User: A single methionine lies among the helices and loops that form this site on a putative bacterial pre-16S rRNA nuclease. What does a minibinder need to fit around it?

Target: MKYLGIDWGEKRIGLALADSETKLATPFKTAGSVEEVARIVASERIDLVVLGKPISITNYQLPITNEKYNKFIVDLKSKIKARLEMVDERLSSQAADALVGHKKIKSSRDEIAAMIILQSYLDARNL

Starting binder, 75 residues: MSYLERLAAGMSREEVEQQLRYLEILFYAFGYDENGYERPDEGREWAPRISPETLRLMKRARETYRRQLERLEAQ

Predicted structure:
Amino acid sequence: MKYLGIDWGEKRIGLALADSETKLATPFKTAGSVEEVARIVASERIDLVVLGKPISITNYQLPITNEKYNKFIVDLKSKIKARLEMVDERLSSQAADALVGHKKIKSSRDEIAAMIILQSYLDARNL
Amino acid sequence: MSYLERLAAGMSREEVEQQLRYLEILFYAFGYDENGYERPDEGREWAPRISPETLRLMKRARETYRRQLERLEAQ
Repeated sequence: MKYLGIDWGEKRIGLALADSETKLATPFKTAGSVEEVARIVASERIDLVVLGKPISITNYQLPITNEKYNKFIVDLKSKIKARLEMVDERLSSQAADALVGHKKIKSSRDEIAAMIILQSYLDARNL
Repeated sequence: MSYLERLAAGMSREEVEQQLRYLEILFYAFGYDENGYERPDEGREWAPRISPETLRLMKRARETYRRQLERLEAQ
């Protein structure tokens, strides 16, 4: 079983990969559109997409971001066969932000956030 | 031979080194150093928690990749 973790943003979409054999997430790449994400889901043969909820969604103060996030979900679902699950990503954003300052870390903040989202999901589900 | 050991045995030096870098990022993201020891409190305020089982998987993967790197260096 193959997994894709997503840290959604309006302009940049962070991606991470994992599989059920290793159960460890790795940073993958940053996509610029839902179309690119859908192509990756197909080419990597993803079975499950784990999508983080942005912190603005959990803080009812940013309704326009909720609309764009919901549009992304609808568009992605229309383009893929993989299952899609949403998870709370607040700690993942904080952790990714703290790690960006480390000189040894070369993956983008968005890819690190996606990795944390995916790994936390796998850990909580004992998958 | 475990699945991870079989996977690692097929990796080039560059591939193994990349996997070790990804593991280091994963350790740091969850509040550990690259060897799996907890870091001082300055890094903990932002770190999500992981289970002891996942930590054991991360340590085993690191050990597996390091063994393959040693094998490749002996060639």

Advisor: Every structure and binding outcome here is computed, and none is measured. Initially, binder helix 2 lies against that methionine, target Met115, and nearby Ile112, Ile116 and Gln119. Helix 1 touches target Glu21 and Thr22, while binder Ser51 and Thr54 hydrogen-bond to target Asp123.

User: What do W46G and P48L do in the binder's loop? Trp46 rests on target Gln94, Ala95 and Ala98, and Pro48 grazes target Leu91, Ala95, Ile116 and Ser120.

Advisor: They bring a predicted gain, and this mutant becomes the running best. Gly46 brushes target Ser92, while Leu48 lightly touches target Glu89, Arg90, Ser92 and Ile116. The binder shifts, bringing its Arg21 against target Lys104 and Ile105, and its Gln18 into a hydrogen bond with the Lys104 backbone. Removing a bulky ring and a rigid proline may let helix 2 settle, though neither change is isolated.

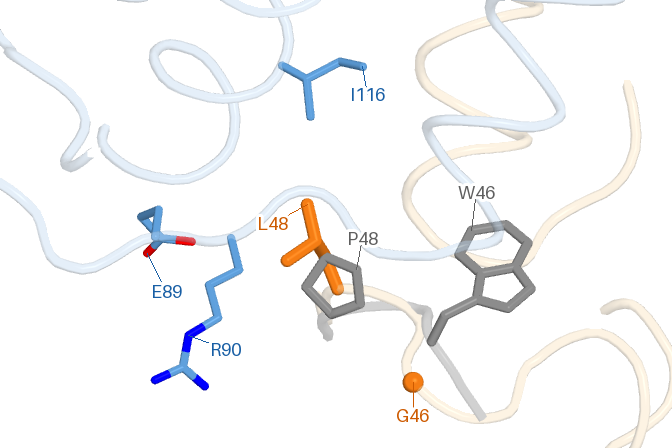
W46G and P48L near target Glu89, Arg90 and Ile116, with the old binder overlaid on the new pose, old side chains gray, new ones orange and target residues blue. Only one of the repeated predictions is pictured each time, with dashes for its possible hydrogen bonds; the text goes by what most predictions agree on, which may be fewer bonds.

User: On that background, what about Y22S, Y28S and S51N? In helix 2, Tyr22 contacts target Thr26, Pro27, Ile105, Ile112 and Met115 and hydrogen-bonds to Ser107, while Tyr28 meets target Ala98. Loop residue Ser51 bonds to target Asp123.

Advisor: The predicted loss is large. Both new serines scarcely reach the target and the binder moves, although Asn51 bonds to target Asp123 and Asn126. Lost aromatic packing is the likely cost.

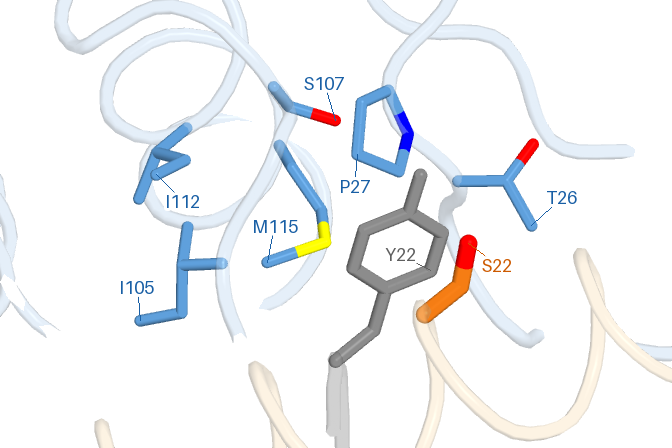
Y22S with target Thr26, Pro27, Ile105, Ser107, Ile112 and Met115.

User: And L7A with L57F? Leu7 in helix 1 grazes target Thr22, and Leu57 in helix 3 sits against target Lys23 and Leu24.

Advisor: This mutant shows a large predicted loss. Ala7 has no lasting contact, while Phe57 adds target Thr22. Helix 2 gains some contacts but gives up others with target Lys104, Ile105 and Ile112, so the pair may disturb its seating.

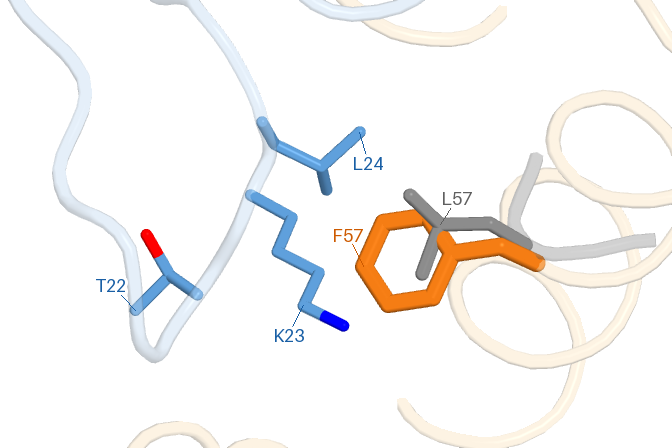
L57F beside target Thr22, Lys23 and Leu24.

User: How do R21L, G43S and S51T fare? Arg21 in helix 2 lies against target Ile105 and the similarly charged Lys104. In the loop, Gly43's backbone bonds to target Gln94, and Ser51 to target Asp123.

Advisor: Predicted binding is essentially unchanged, so the running best stays. Leu21 keeps both neighbours, Thr51 keeps the Asp123 bonds, and Ser43 lets go of Gln94. Relieving the charge repulsion apparently buys little here.

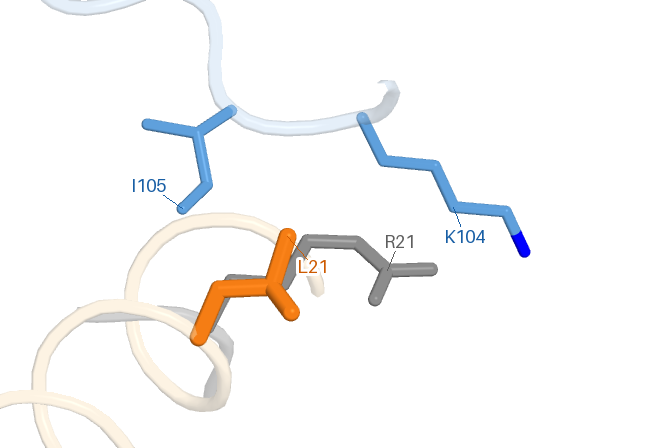
R21L beside target Lys104 and Ile105.

User: What about E53S and M58L in helix 3? Glu53 only brushes target Asn126, and Met58 target Leu24.

Advisor: A large loss is predicted. Ser53 bonds to the backbone of target Ser120 and Leu58 meets target Ala95, but in a shifted pose that breaks the contacts of binder Gln18 and Arg21 with target Lys104 and Ile105. The new contacts seem a poor exchange.

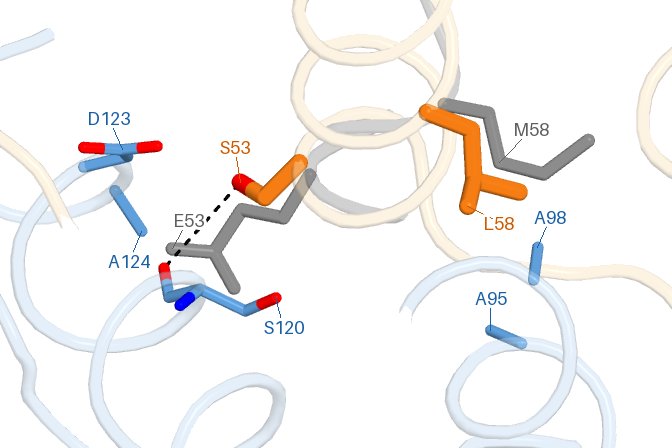
E53S and M58L near target Ala95, Ser120 and Asp123, with the old binder overlaid on the new pose.

User: Suppose the changes are E24K, R49K and T54V. Glu24 in helix 2 touches target His102, loop residue Arg49 grazes target Asp123, and Thr54 in helix 3 both touches and hydrogen-bonds to that aspartate.

Advisor: That gives a large predicted loss, and the binder cannot be placed reliably. Valine resembles threonine in shape but lacks the hydroxyl that a carboxylate accepts a bond from. This may matter, but so may the charge reversal at binder position 24.

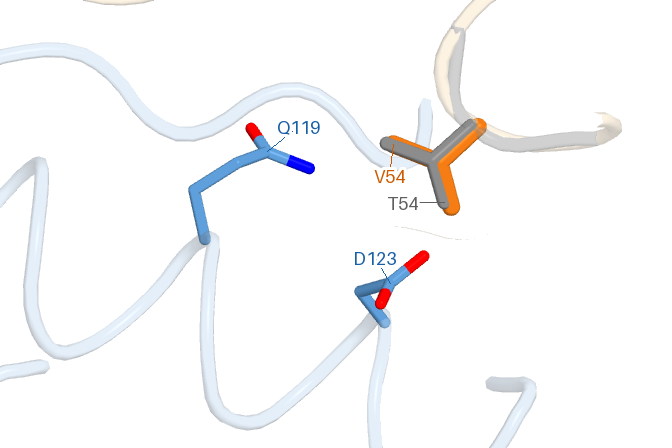
T54V near target Gln119 and Asp123, with the mutant overlaid on the earlier pose.

User: What happens with I50L and E53N? Loop residue Ile50 leans on target Asp123, and Glu53 skims target Asn126.

Advisor: Neither gain nor loss is predicted, and the pair is not kept. Leu50 and Asn53 reproduce those contacts, suggesting that both are adequate substitutes.

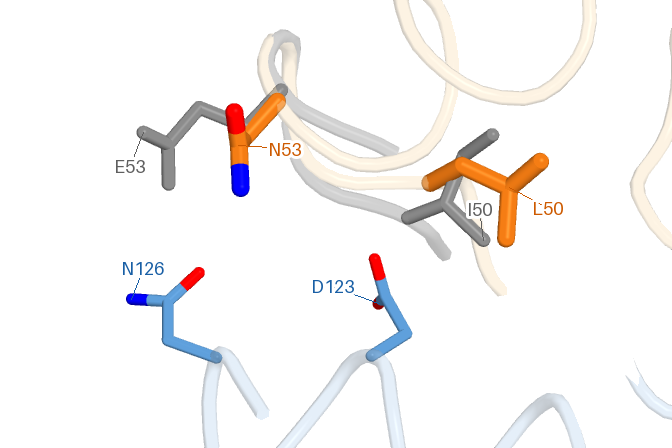
I50L and E53N with target Asp123 and Asn126.

User: And R21H with Y22I? Arg21 touches target Lys104 and Ile105, while Tyr22 spans the patch from target Pro27 to Met115 and bonds to Ser107.

Advisor: The result is a predicted loss. His21 keeps its neighbours and adds a bond to the Lys104 backbone, but Ile22 retains only Pro27. Being hydrophobic is probably insufficient at position 22, since isoleucine lacks tyrosine's reach and hydroxyl.

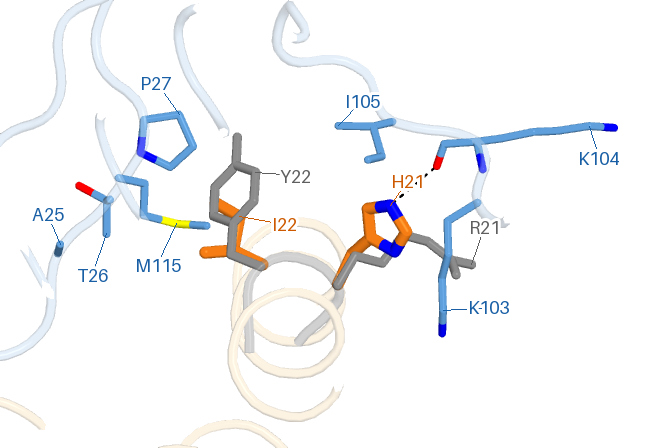
Y22I and R21H among target Thr26, Pro27, Lys104, Ile105 and Met115.

User: What do A47S and S51R do in the loop? Ala47 touches target Gln94, and Ser51 bonds to target Asp123 through both backbone and side chain.

Advisor: The prediction stays level, leaving the running best in place. Ser47 hydrogen-bonds to Gln94. Arg51 keeps the backbone bond, lies along Asp123 and bonds to target Asn126, which may make up for the missing hydroxyl.

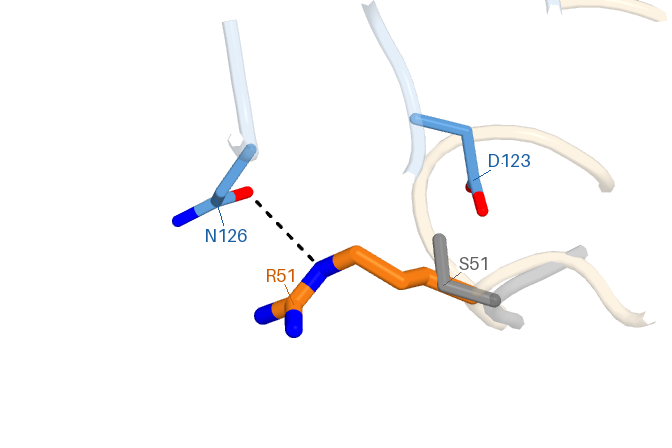
S51R beside target Asp123 and Asn126.

User: How about R21M, L23A and L26E, all in helix 2? Arg21 meets target Lys104 and Ile105, Leu23 grazes target Leu24, and Leu26 nestles against target Met115, Ile116 and Gln119.

Advisor: Together they cause a large predicted loss. The binder shifts, Met21 and Ala23 make no stable contact, and Glu26 loses Ile116. Binder Tyr22 also loses its bond to target Ser107. A carboxylate is costly to strip of water, so placing one on this greasy patch is a plausible cause.

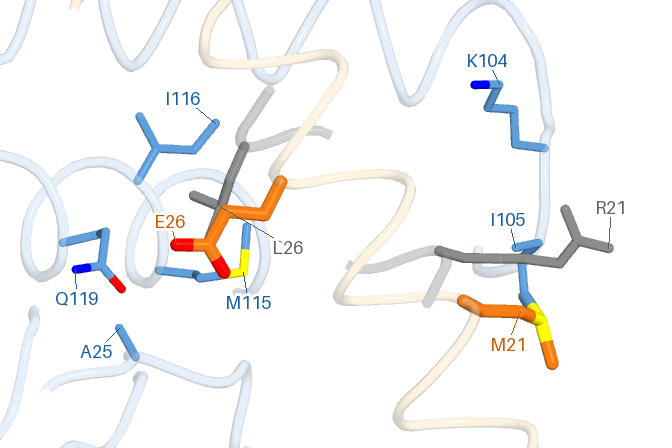
L26E and R21M with target Lys104, Ile105, Met115, Ile116 and Gln119.

User: What of L7F, G43A and E53G? Leu7 and Glu53 lightly touch target Thr22 and Asn126 respectively, and Gly43's backbone bonds to target Gln94.

Advisor: The predicted loss is large, with no dependable pose whose contacts could explain it. Glycine might loosen helix 3, or the larger residues might strain the binder's fold.

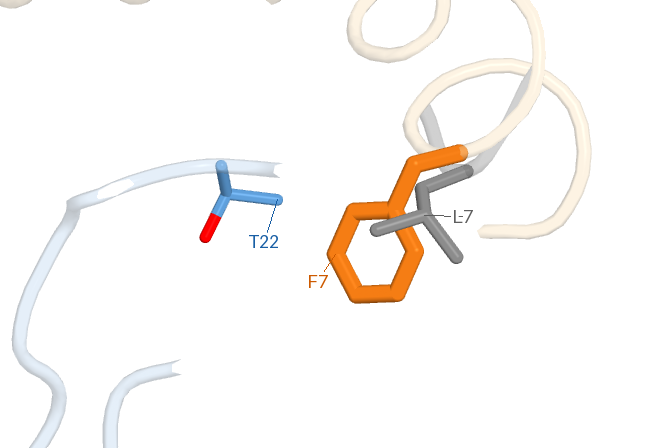
L7F near target Thr22, with the mutant overlaid on the earlier pose.

User: And F30Q, R39A and A61I? Phe30 in helix 2 covers target Gln119 and Ser120, loop residue Arg39 touches and bonds to target Gln94, and Ala61 in helix 3 brushes target Leu24.

Advisor: This mutant also suffers a large predicted loss, and its placement is uncertain. Removing the ring, removing the arginine's bond or crowding helix 3 could each contribute.

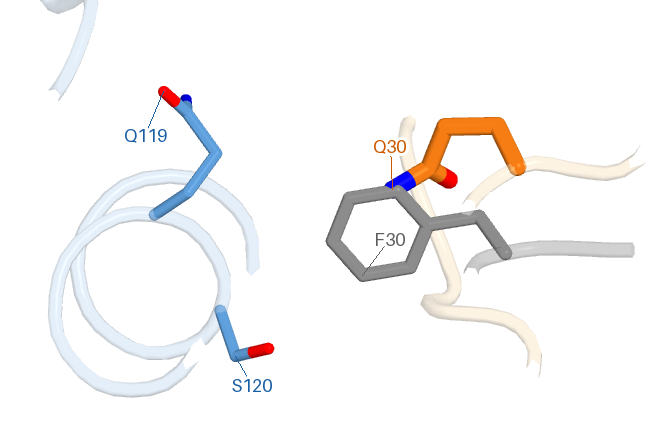
F30Q with target Gln119 and Ser120.

User: What if F30Q comes with Y28N instead? Tyr28 rests on target Ala98, and Phe30 on target Gln119 and Ser120.

Advisor: Again a large loss is predicted. Asn28 makes no steady contact, and Gln30 only skims target Gln119 and Asp123. The amides seem unable to replace broad rings against the target's helices, although each change's share is unknown.

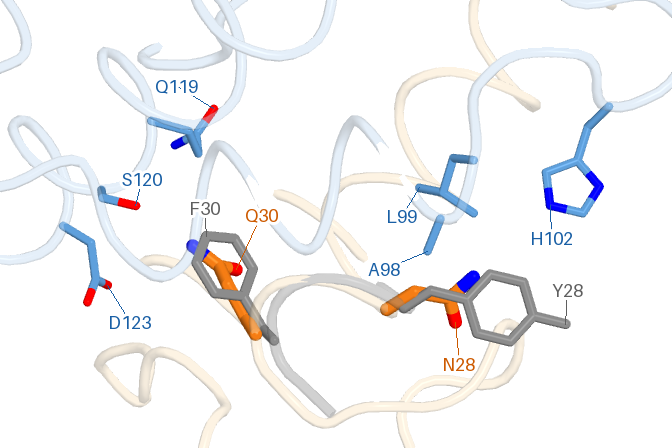
F30Q and Y28N near target Ala98, Leu99, Gln119, Ser120 and Asp123.

User: How do Q18F and E24D fare in helix 2? Gln18 bonds to the backbone of target Lys104 and touches Lys106, while Glu24 lies against target His102.

Advisor: They produce a large predicted loss, despite a new salt bridge from Asp24 to target Lys104. Phe18 finds no stable partner, and binder Leu26 and Tyr28 lose target Ile116 and Ala98 respectively. Weaker packing along the helix probably outweighs the charge pair.

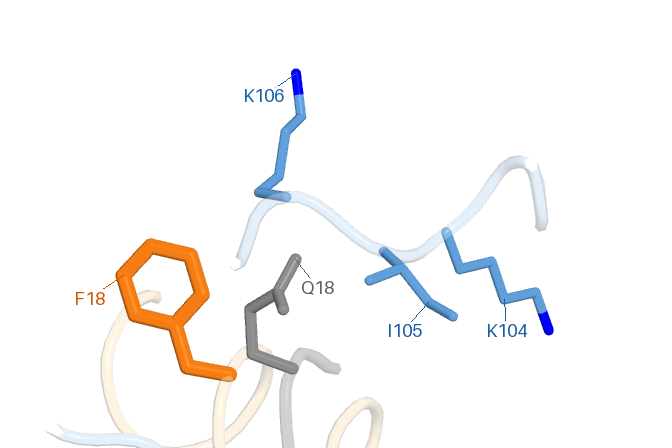
Q18F beside target Lys104, Ile105 and Lys106.

User: What about R21L and S51T with Gly43 left alone? Arg21 adjoins target Lys104 and Ile105, and Ser51 bonds to target Asp123.

Advisor: Predicted binding holds steady, and neither change is carried forward. Leu21 preserves the packing, and Thr51 the hydrogen bonds. Position 21 seems not to need its charge, and the matching result with G43S suggests that change matters little.

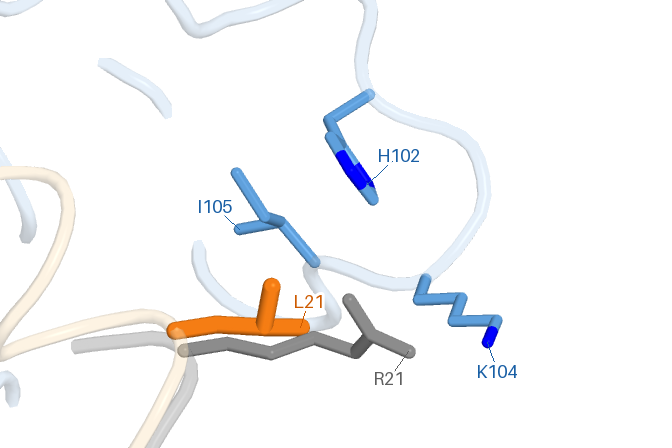
R21L with target His102, Lys104 and Ile105.

User: And L48V with I50Q in the loop? Leu48 grazes target Glu89, Arg90, Ser92 and Ile116, and Ile50 leans on target Asp123.

Advisor: A large predicted loss follows. Val48 drops its light contacts, while Gln50 still touches Asp123. These small differences explain little; perhaps the original hydrophobic side chains help shape the binder's loop.

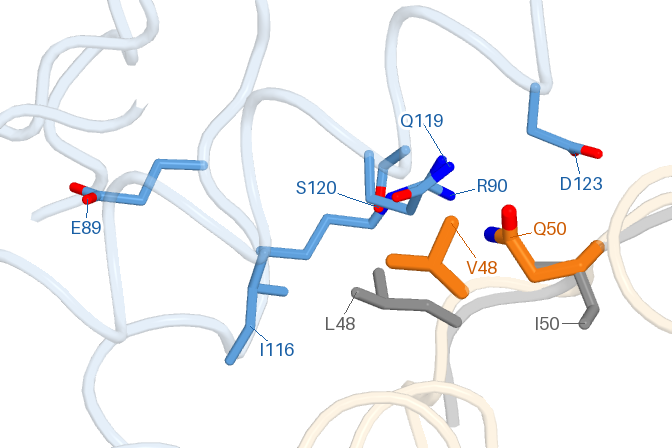
L48V and I50Q near target Glu89, Arg90, Ile116 and Asp123.

User: What do Y3K, R49P and E63R do? Tyr3 in helix 1 rests on target Glu21 and Thr22, Arg49 brushes target Asp123, and Glu63 in helix 3 has no regular target contact.

Advisor: They yield a predicted gain, and all three join the running best. Lys3 keeps the packing and adds salt bridges to target Asp19 and Glu21. Pro49 still only brushes Asp123, and Arg63 stays off the target. Matching the acidic patch is the most visible explanation, but a stiffer loop or altered overall charge could also help.

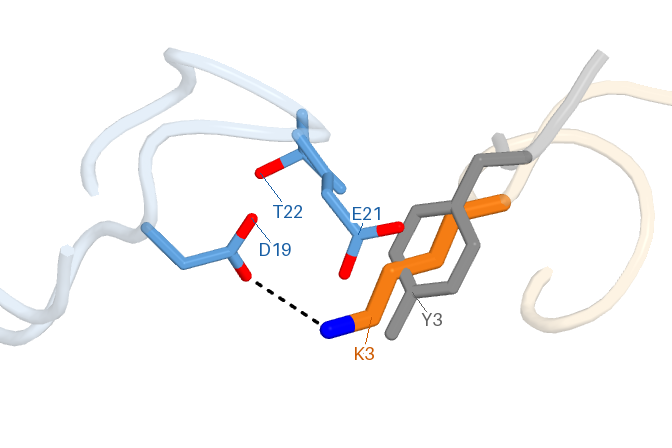
Y3K beside target Asp19, Glu21 and Thr22.

User: From there, what about Q19T, I50N and S51Y? Gln19 in helix 2 grazes target Thr26. Ile50 now only skims target Asp123, to which Ser51 still bonds.

Advisor: The mutant shows a large predicted loss. Thr19 and Asn50 lose contact, and Tyr51 lies against target Asp123 and Ala124 without even the backbone bond that Arg51 preserves. That may be the cost, as may another polar residue at position 50.

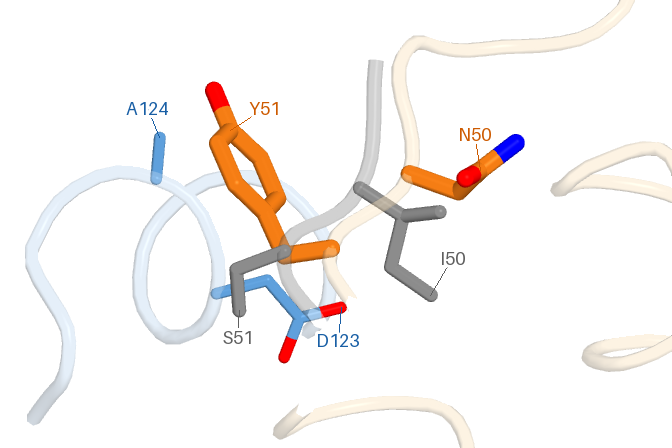
S51Y and I50N with target Asp123 and Ala124.

User: And E14D with S51T? Glu14 in helix 2 touches target Lys106 and forms a salt bridge with it, and Ser51 bonds to target Asp123.

Advisor: There is no appreciable predicted difference, so the running best stands. Thr51 retains the bonds, while the shorter Asp14 loses Lys106, suggesting that this salt bridge is dispensable.

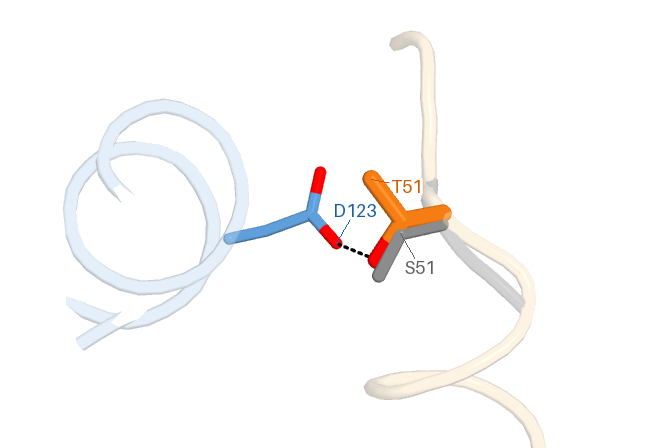
S51T beside target Asp123.

User: Which design is best overall, and what does this target want?

Advisor: The best carries Y3K, W46G, P48L, R49P and E63R, giving a predicted gain over the start and a confidently modelled interface.

Final binder: MSKLERLAAGMSREEVEQQLRYLEILFYAFGYDENGYERPDEGREGALPISPETLRLMKRARRTYRRQLERLEAQ

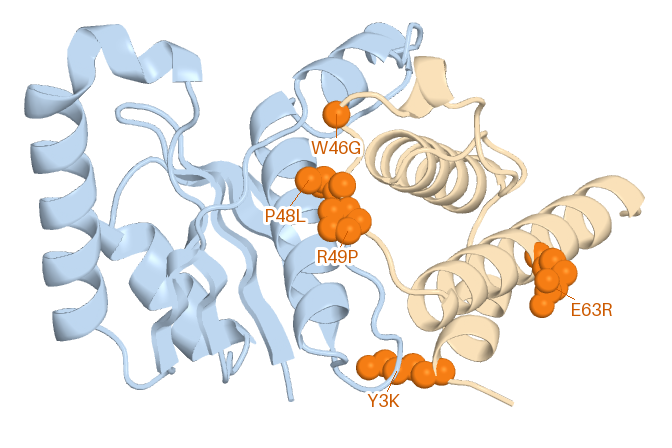
The whole final complex, with the target pale blue, the binder pale orange and side chains that differ from the start as orange spheres.

The predictions favor a hydrophobic face on binder helix 2, with Ile25, Leu26 and Ala29 covering the patch around target Met115 and Ile116. Aromatic rings flank it: Tyr22 reaches target Pro27 and Ser107, Tyr28 covers target Ala95 and Ala98, and Phe30 lies on target Gln119 and Ser120.

Around that core, they favor small hydroxyl side chains at binder positions 51 and 54 for target Asp123, although arginine is tolerated at 51. Gln18 suits the backbone of target Lys104, and Lys3 suits target Asp19 and Glu21. The favored binder loop has Gly46, Leu48, Pro49 and isoleucine or leucine at 50, while positions 14 and 21 allow some variety.

They disfavor shrinking the helix 2 aromatics, putting a charge at 26, making 50 polar or giving up the hydrogen bonds to target Asp123. Because the changes come in groups, these preferences for individual positions remain inferences.